The target is a DUF4926 domain-containing protein from Mycobacteriaceae.

Target sequence: MYAEHDVVVLTRDLPEEGLVAGDVGAVVGRYAAGGYEVEFTAADGSTIAVVTLASDDIRPRRRREILHVREVA

Starting nanobody, numbered sequentially like the target: DVQLVESGGGSVQAGGSLRLSCAASGKTSSILAMGWFRQAPGKEREGVAAGNVGGGSTYYADSVKGRFTVSLDNAENTVYLQMNSLKPEDTALYYCAAAKYFSPRRFPPGSVTYWGQGTQVTVSS

All structures and binding outcomes here are computational predictions, and none has been measured.

Q: How does the starting nanobody respond to S103F, in CDR3?

A: Predicted binding is much weaker. Ser103 only grazes the target's Glu17, Val50 and Val51, and with phenylalanine there the model finds no reliable pose. A large ring may simply not fit. The starting design remains the current lead.

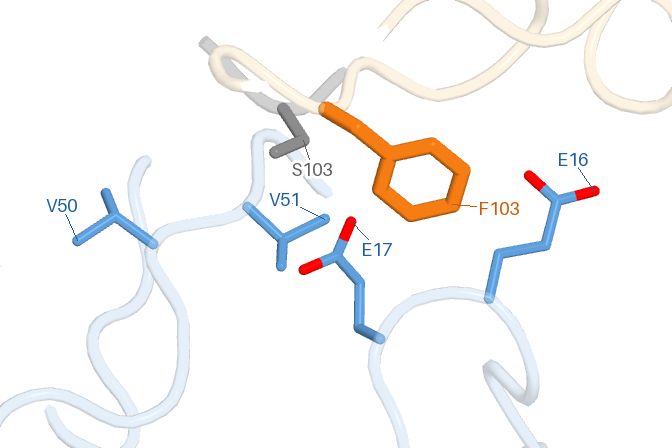
S103F beside the target's Glu16, Glu17, Val50 and Val51, with the old side chain gray, the new one orange and target residues blue. Each close-up shows one of several predicted models, with close polar atoms joined by dashes; the description keeps to bonds found in a majority of the models.

Q: What does R105Y, further along CDR3, do?

A: Predicted binding is improved, and this design becomes the current lead. Arg105 hardly reaches the target's Thr47 and Ile48, whereas tyrosine rests against its Val50. The gain could come from that packing or from removing a long, charged side chain with little to do.

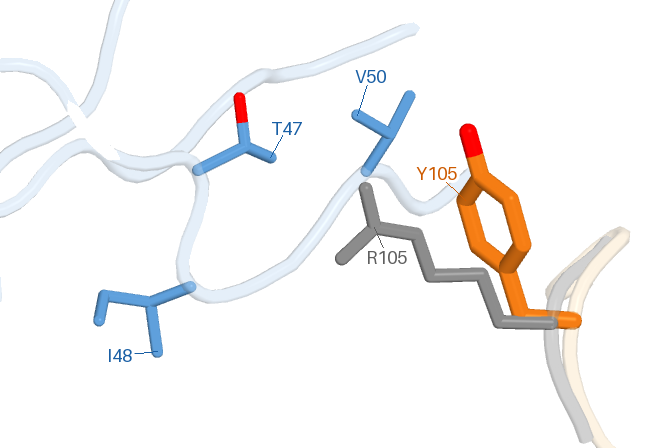
R105Y with the target's Thr47, Ile48 and Val50.

Q: What happens when S111Y adds a tyrosine elsewhere in CDR3?

A: The modelled interface deteriorates, so the substitution is dropped. Ser111 just brushes the target's Glu16, while Tyr111 packs against Glu16 and Glu17 and hydrogen-bonds to Glu17. However, the binder's Tyr101 loses its own hydrogen bond to Glu17 and its packing on Glu17 and Val51. The new ring seems to displace a more useful one.

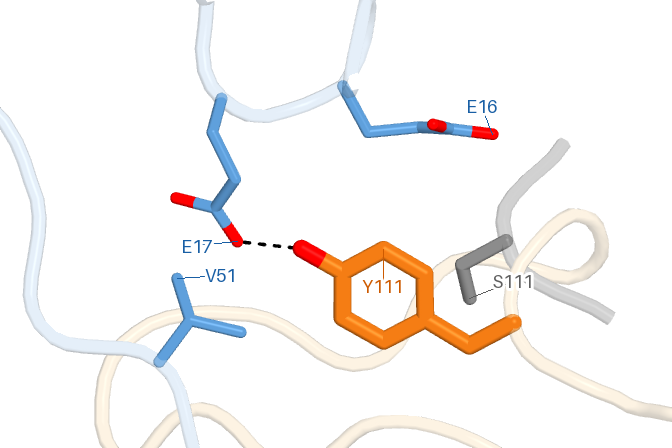
S111Y with the target's Glu16, Glu17 and Val51.

Q: How does Y101H, a smaller ring in CDR3, fare?

A: Predicted binding is greatly reduced, and Tyr101 stays. Histidine still lies against the target's Leu14 and Val51 but gives up tyrosine's packing and hydrogen bond with Glu17, probably because its reach is shorter. The binder's Ser111 gains packing and a backbone hydrogen bond with the target's Glu16, which does not make up the loss.

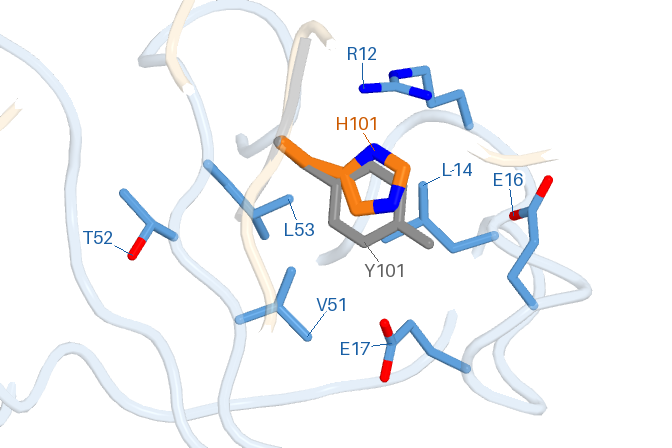
Y101H among target residues including Leu14, Glu16, Glu17 and Val51.

Q: What follows from giving a CDR2 glycine a side chain with G54L?

A: Predicted binding is stronger, and G54L joins R105Y in the current lead. Gly54 makes only glancing contact with the target's Tyr31, Ala33 and Gly34, while leucine packs against Tyr31, Gly35 and Thr52. The binder's Asn52 and Phe102 also settle against the target's Thr52, and its Lys100 gains a backbone hydrogen bond to the target's Arg12. Leucine plausibly fills an empty patch and seats the loops more closely.

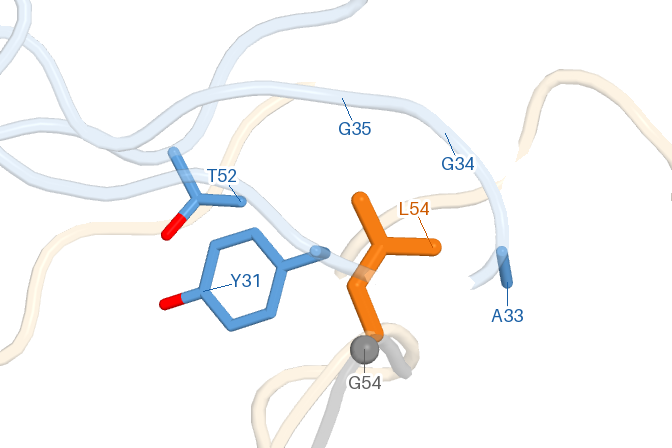
G54L with the target's Tyr31, Ala33, Gly34, Gly35 and Thr52.

Q: What is the effect of R106I in CDR3?

A: It is predicted to weaken binding sharply, so Arg106 is kept. Arginine both packs against the target's Glu17 and forms a salt bridge with it. Isoleucine preserves only the packing, which suggests that positive charge matters beside this acidic residue.

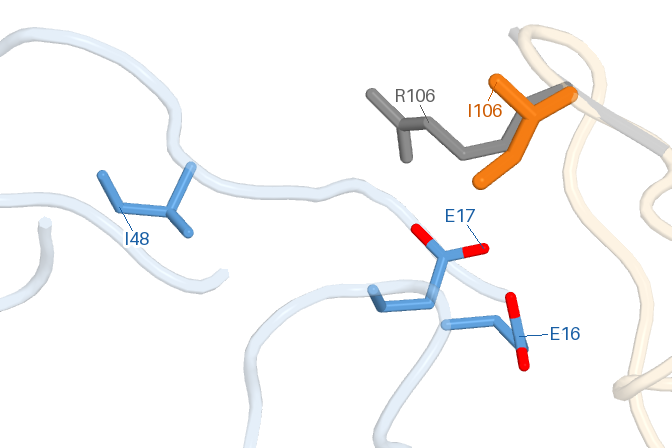
R106I with the target's Glu16, Glu17 and Ile48.

Q: And S103T, which adds a methyl group to the CDR3 serine?

A: Predicted binding is essentially unchanged, as is the current lead. Threonine turns serine's faint contact into a hydrogen bond with the backbone of the target's Val50. Meanwhile, the binder's Phe102 stops packing on the target's Thr52, and Arg106 stops packing on Glu17. Gain and losses may cancel.

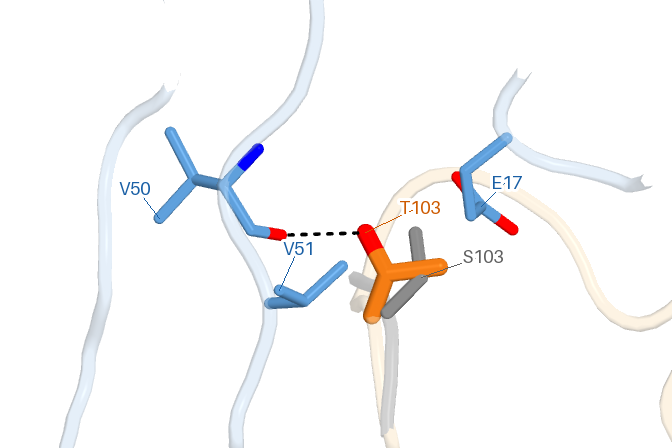
S103T with the target's Glu17, Val50 and Val51.

Q: What does P108V do to the CDR3 interface?

A: Predicted binding stays about the same, and the substitution is not carried forward. Valine packs against the target's Glu16 as proline does, although the binder's Phe102 loses its packing on the target's Thr52. Either compact nonpolar residue appears to serve.

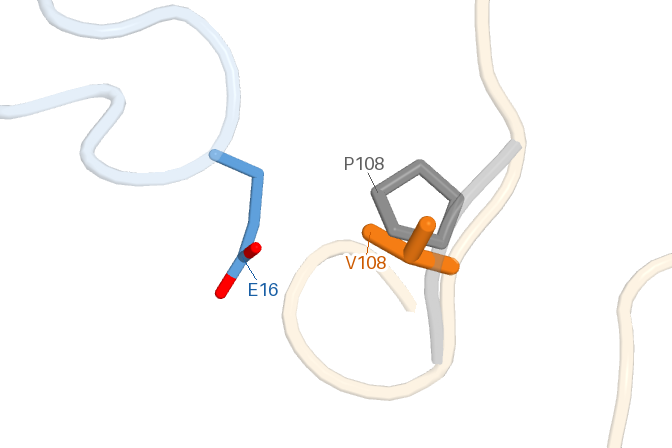
P108V with the target's Glu16.

Q: What if Y105N replaces the recently added CDR3 tyrosine?

A: Predicted binding barely moves, and the current lead keeps Tyr105. Asparagine has no lasting target contact, so the packing on Val50 goes, as does that of the binder's Leu54 on the target's Thr52. The ring is evidently dispensable, and the earlier gain may owe more to removing arginine.

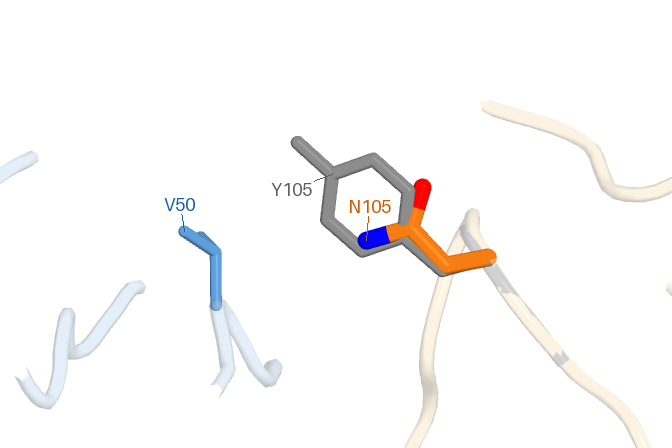
Y105N with the target's Val50.

Q: How does Y101E, an acidic side chain in CDR3, compare?

A: Predicted binding is far weaker, and the design is set aside. Glutamate forms a salt bridge with the target's Arg12 and still touches Leu14 and Val51, but tyrosine's contacts with Glu17 vanish. A negative charge probably sits poorly between hydrophobic residues and another glutamate, even with an arginine to pair with.

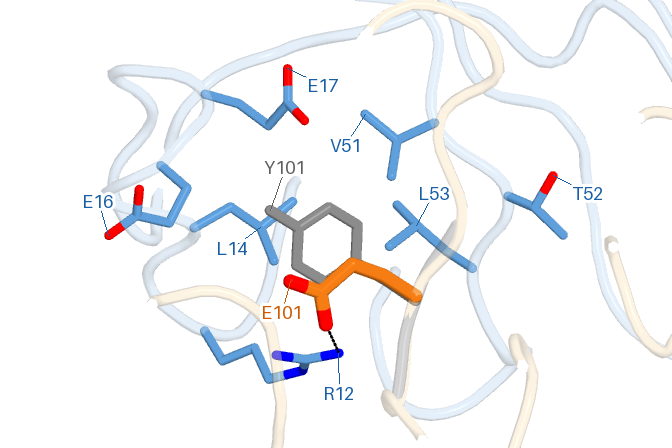
Y101E among target residues including Arg12, Leu14, Glu17 and Val51.

Q: What comes of N52I in CDR2?

A: Predicted binding is severely reduced, so asparagine remains. The binder's Asn52 hydrogen-bonds to the target's Tyr31 and Thr52 and packs against the latter. Isoleucine's side chain cannot form such bonds, a likely reason why no dependable pose emerges.

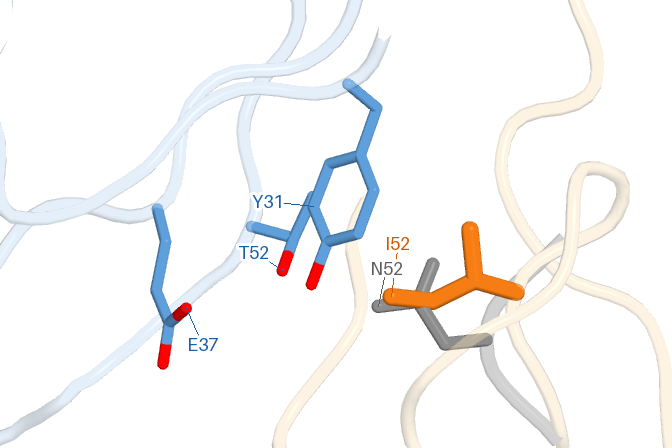
N52I with the target's Tyr31, Glu37 and Thr52.

Q: What happens when P104A removes a proline from CDR3?

A: The modelled interface improves, and the current lead now carries P104A along with G54L and R105Y. Pro104 scarcely meets the target's Val50, and alanine has no persistent target contact, so contacts do not explain the gain. Releasing proline's backbone constraint might let the loop sit more comfortably.

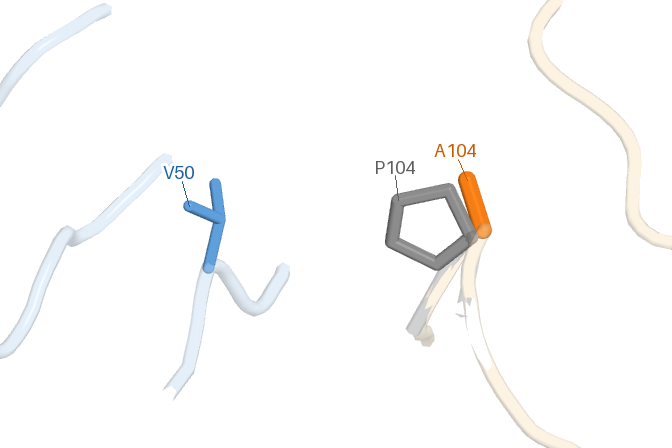
P104A with the target's Val50.

Q: How does L32I, a change of shape in CDR1, turn out?

A: Predicted binding holds about level, and Leu32 is retained. Leucine packs against the target's Leu53 and Ala54, while isoleucine shifts to its Thr52. The binder's Leu54 in turn loses its packing on the target's Gly35 and Thr52. A similarly sized hydrophobic residue seems acceptable despite the rearrangement.

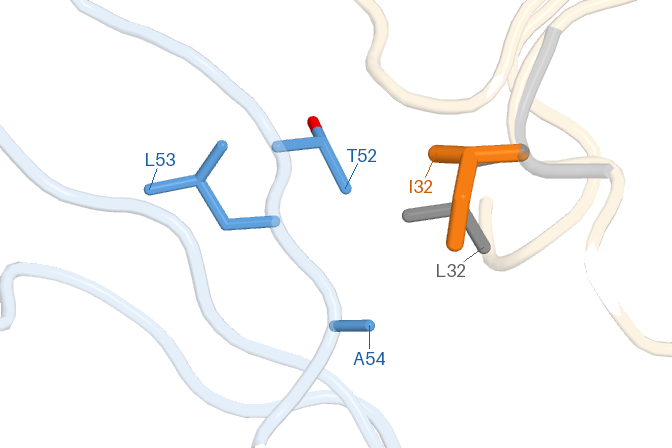
L32I with the target's Thr52, Leu53 and Ala54.

Q: What about F102I, trading a CDR3 ring for a branched chain?

A: The modelled interface deteriorates badly, so Phe102 stays. Both residues pack on the target's Thr52 and share a backbone-to-backbone hydrogen bond with it. The binder's Ala104 even gains packing and a backbone hydrogen bond with the target's Val50, though Leu54 loses its packing on Thr52. These contacts do not account for so large a drop; perhaps the ring supports the loop's shape.

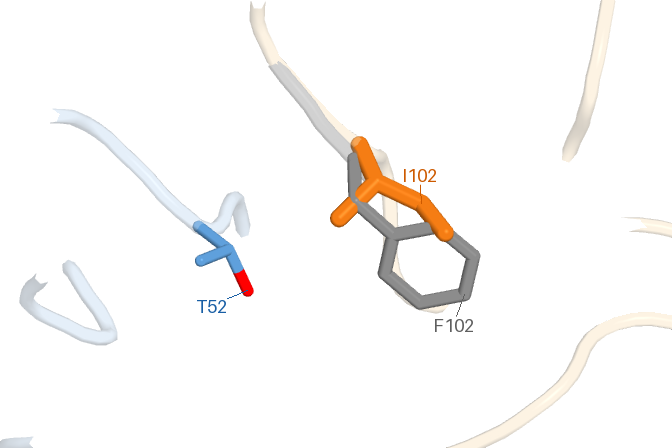
F102I with the target's Thr52.

Q: What does Y101G, which removes this CDR3 side chain altogether, do?

A: Predicted binding is much weaker, leaving the current lead in place. Glycine cannot supply tyrosine's packing on the target's Leu14, Glu17 and Val51 or its hydrogen bond to Glu17, and the model settles on no trustworthy pose. This points to Tyr101 as an anchor.

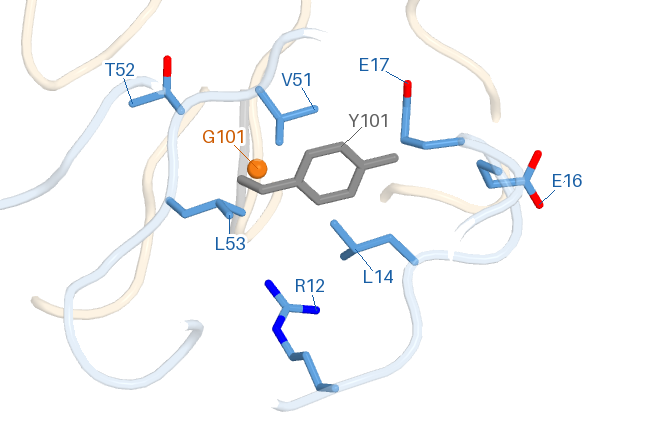
Y101G laid onto the current lead's pose, with target residues including Leu14, Glu17 and Val51.

Q: And if S103G puts glycine two positions further along?

A: This is predicted to weaken binding greatly and is not kept. Like serine, glycine only skims the target's Glu17, Val50 and Val51. The binder's Ala104 gains packing and a backbone hydrogen bond with Val50, and Tyr105 reaches the target's Thr47. However, Leu54 comes off the target's Thr52, and Lys100 loses its backbone bond to Arg12. Since threonine is tolerated and phenylalanine is not, a small hydroxyl-bearing side chain may be what holds the loop in shape.

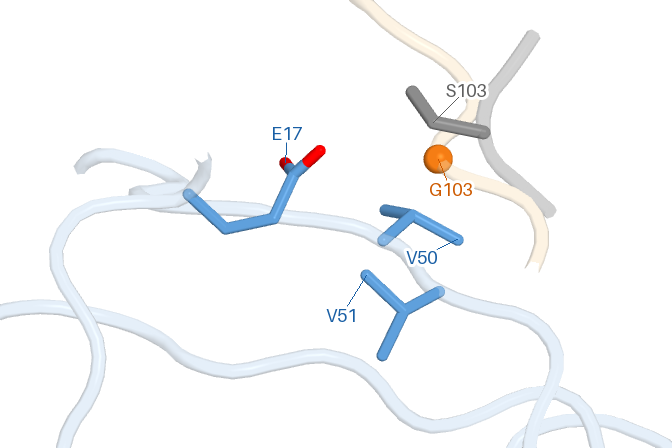
S103G with the target's Glu17, Val50 and Val51.

Q: What results from Y101F, which deletes only the tyrosine's hydroxyl?

A: Predicted binding is reduced, so tyrosine is retained. Phenylalanine packs against the target's Leu14, Glu16 and Glu17 but loses Val51 and the hydrogen bond to Glu17. The setback is smaller than with histidine, glutamate or glycine, suggesting that both the six-membered ring and its hydroxyl contribute.

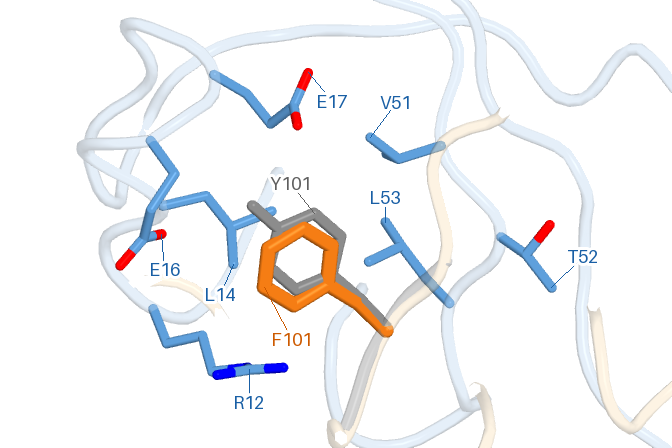
Y101F among target residues including Leu14, Glu16, Glu17 and Val51.

Q: How does L32N, a polar residue in CDR1, perform?

A: Predicted binding is greatly reduced, and the current lead stands. Leucine lies against the target's Leu53 and Ala54, whereas the asparagine design has no credible pose. Taken with the tolerance for isoleucine, this implies that the position needs a hydrophobic side chain.

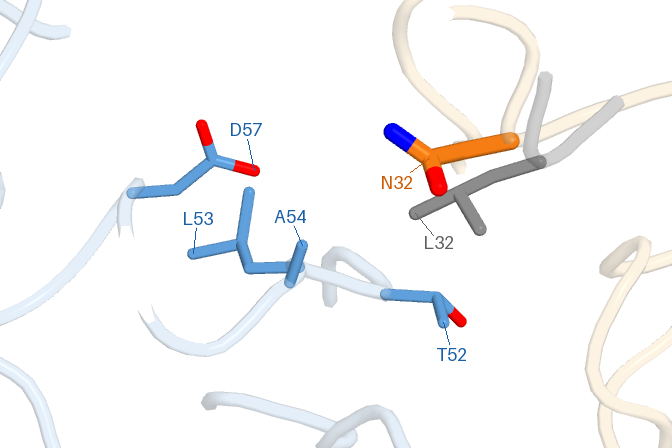
L32N with the target's Thr52, Leu53, Ala54 and Asp57.

Q: What does S111L do in CDR3?

A: The modelled interface deteriorates substantially, so serine stays. Ser111 brushes the target's Glu16, and leucine makes only marginal contact with Glu16 and Glu17. The binder's Tyr101 gains packing on the target's Leu53 and Tyr105 on Thr47, but Lys100 loses its backbone hydrogen bond to Arg12. As with tyrosine here, extra bulk seems to disturb the rest of the loop.

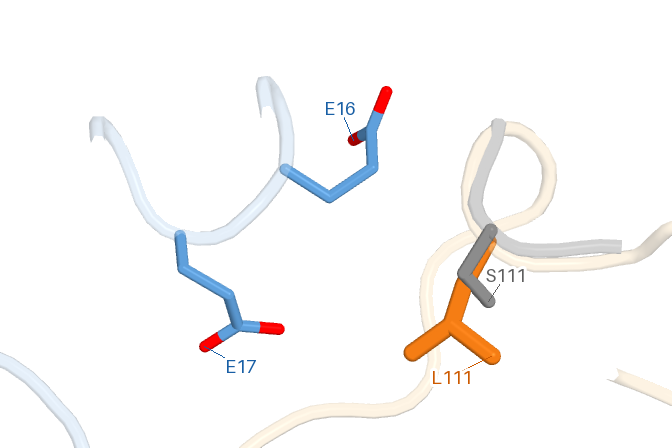
S111L with the target's Glu16 and Glu17.

The best design overall carries G54L, P104A and R105Y. It has a confidently modelled interface and far stronger predicted binding than the starting nanobody.

Final sequence: DVQLVESGGGSVQAGGSLRLSCAASGKTSSILAMGWFRQAPGKEREGVAAGNVLGGSTYYADSVKGRFTVSLDNAENTVYLQMNSLKPEDTALYYCAAAKYFSAYRFPPGSVTYWGQGTQVTVSS

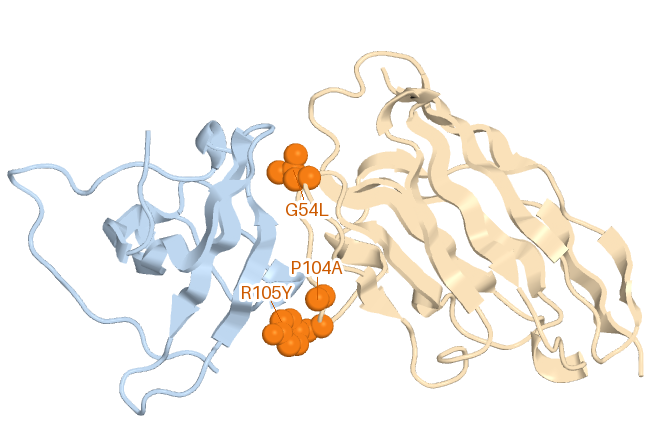
The whole final complex, with the target pale blue, the binder pale orange and the side chains that differ from the start as orange spheres.

Against this target, the predictions favor an interface built around its Glu17 and the strand running from Val50 to Leu53. In CDR3, the binder's Tyr101 covers the target's Leu14 and Val51 while hydrogen-bonding to Glu17, and no replacement tried matches it. Phe102 pairs its backbone with the target's Thr52 and is strongly preferred to isoleucine. So is Arg106 beside Glu17, although the final model shows packing there without the earlier salt bridge.

In the other loops, the predictions favor asparagine at binder position 52 to hydrogen-bond with the target's Tyr31 and Thr52, leucine at 54 to cover that same patch, and leucine or isoleucine at 32. Binder position 103 suits serine or threonine, 104 does better with alanine than proline, 105 accepts tyrosine or asparagine, and 108 takes proline or valine.

The changes to avoid, as modelled, are bulk at binder positions 103 and 111, glycine at 101 or 103, an acid at 101, a polar residue at 32, and loss of the polar partners at 52 and 106. A new hydrogen bond or salt bridge does not improve predicted binding in these designs when it comes at the expense of Tyr101's hold on the target's Glu17.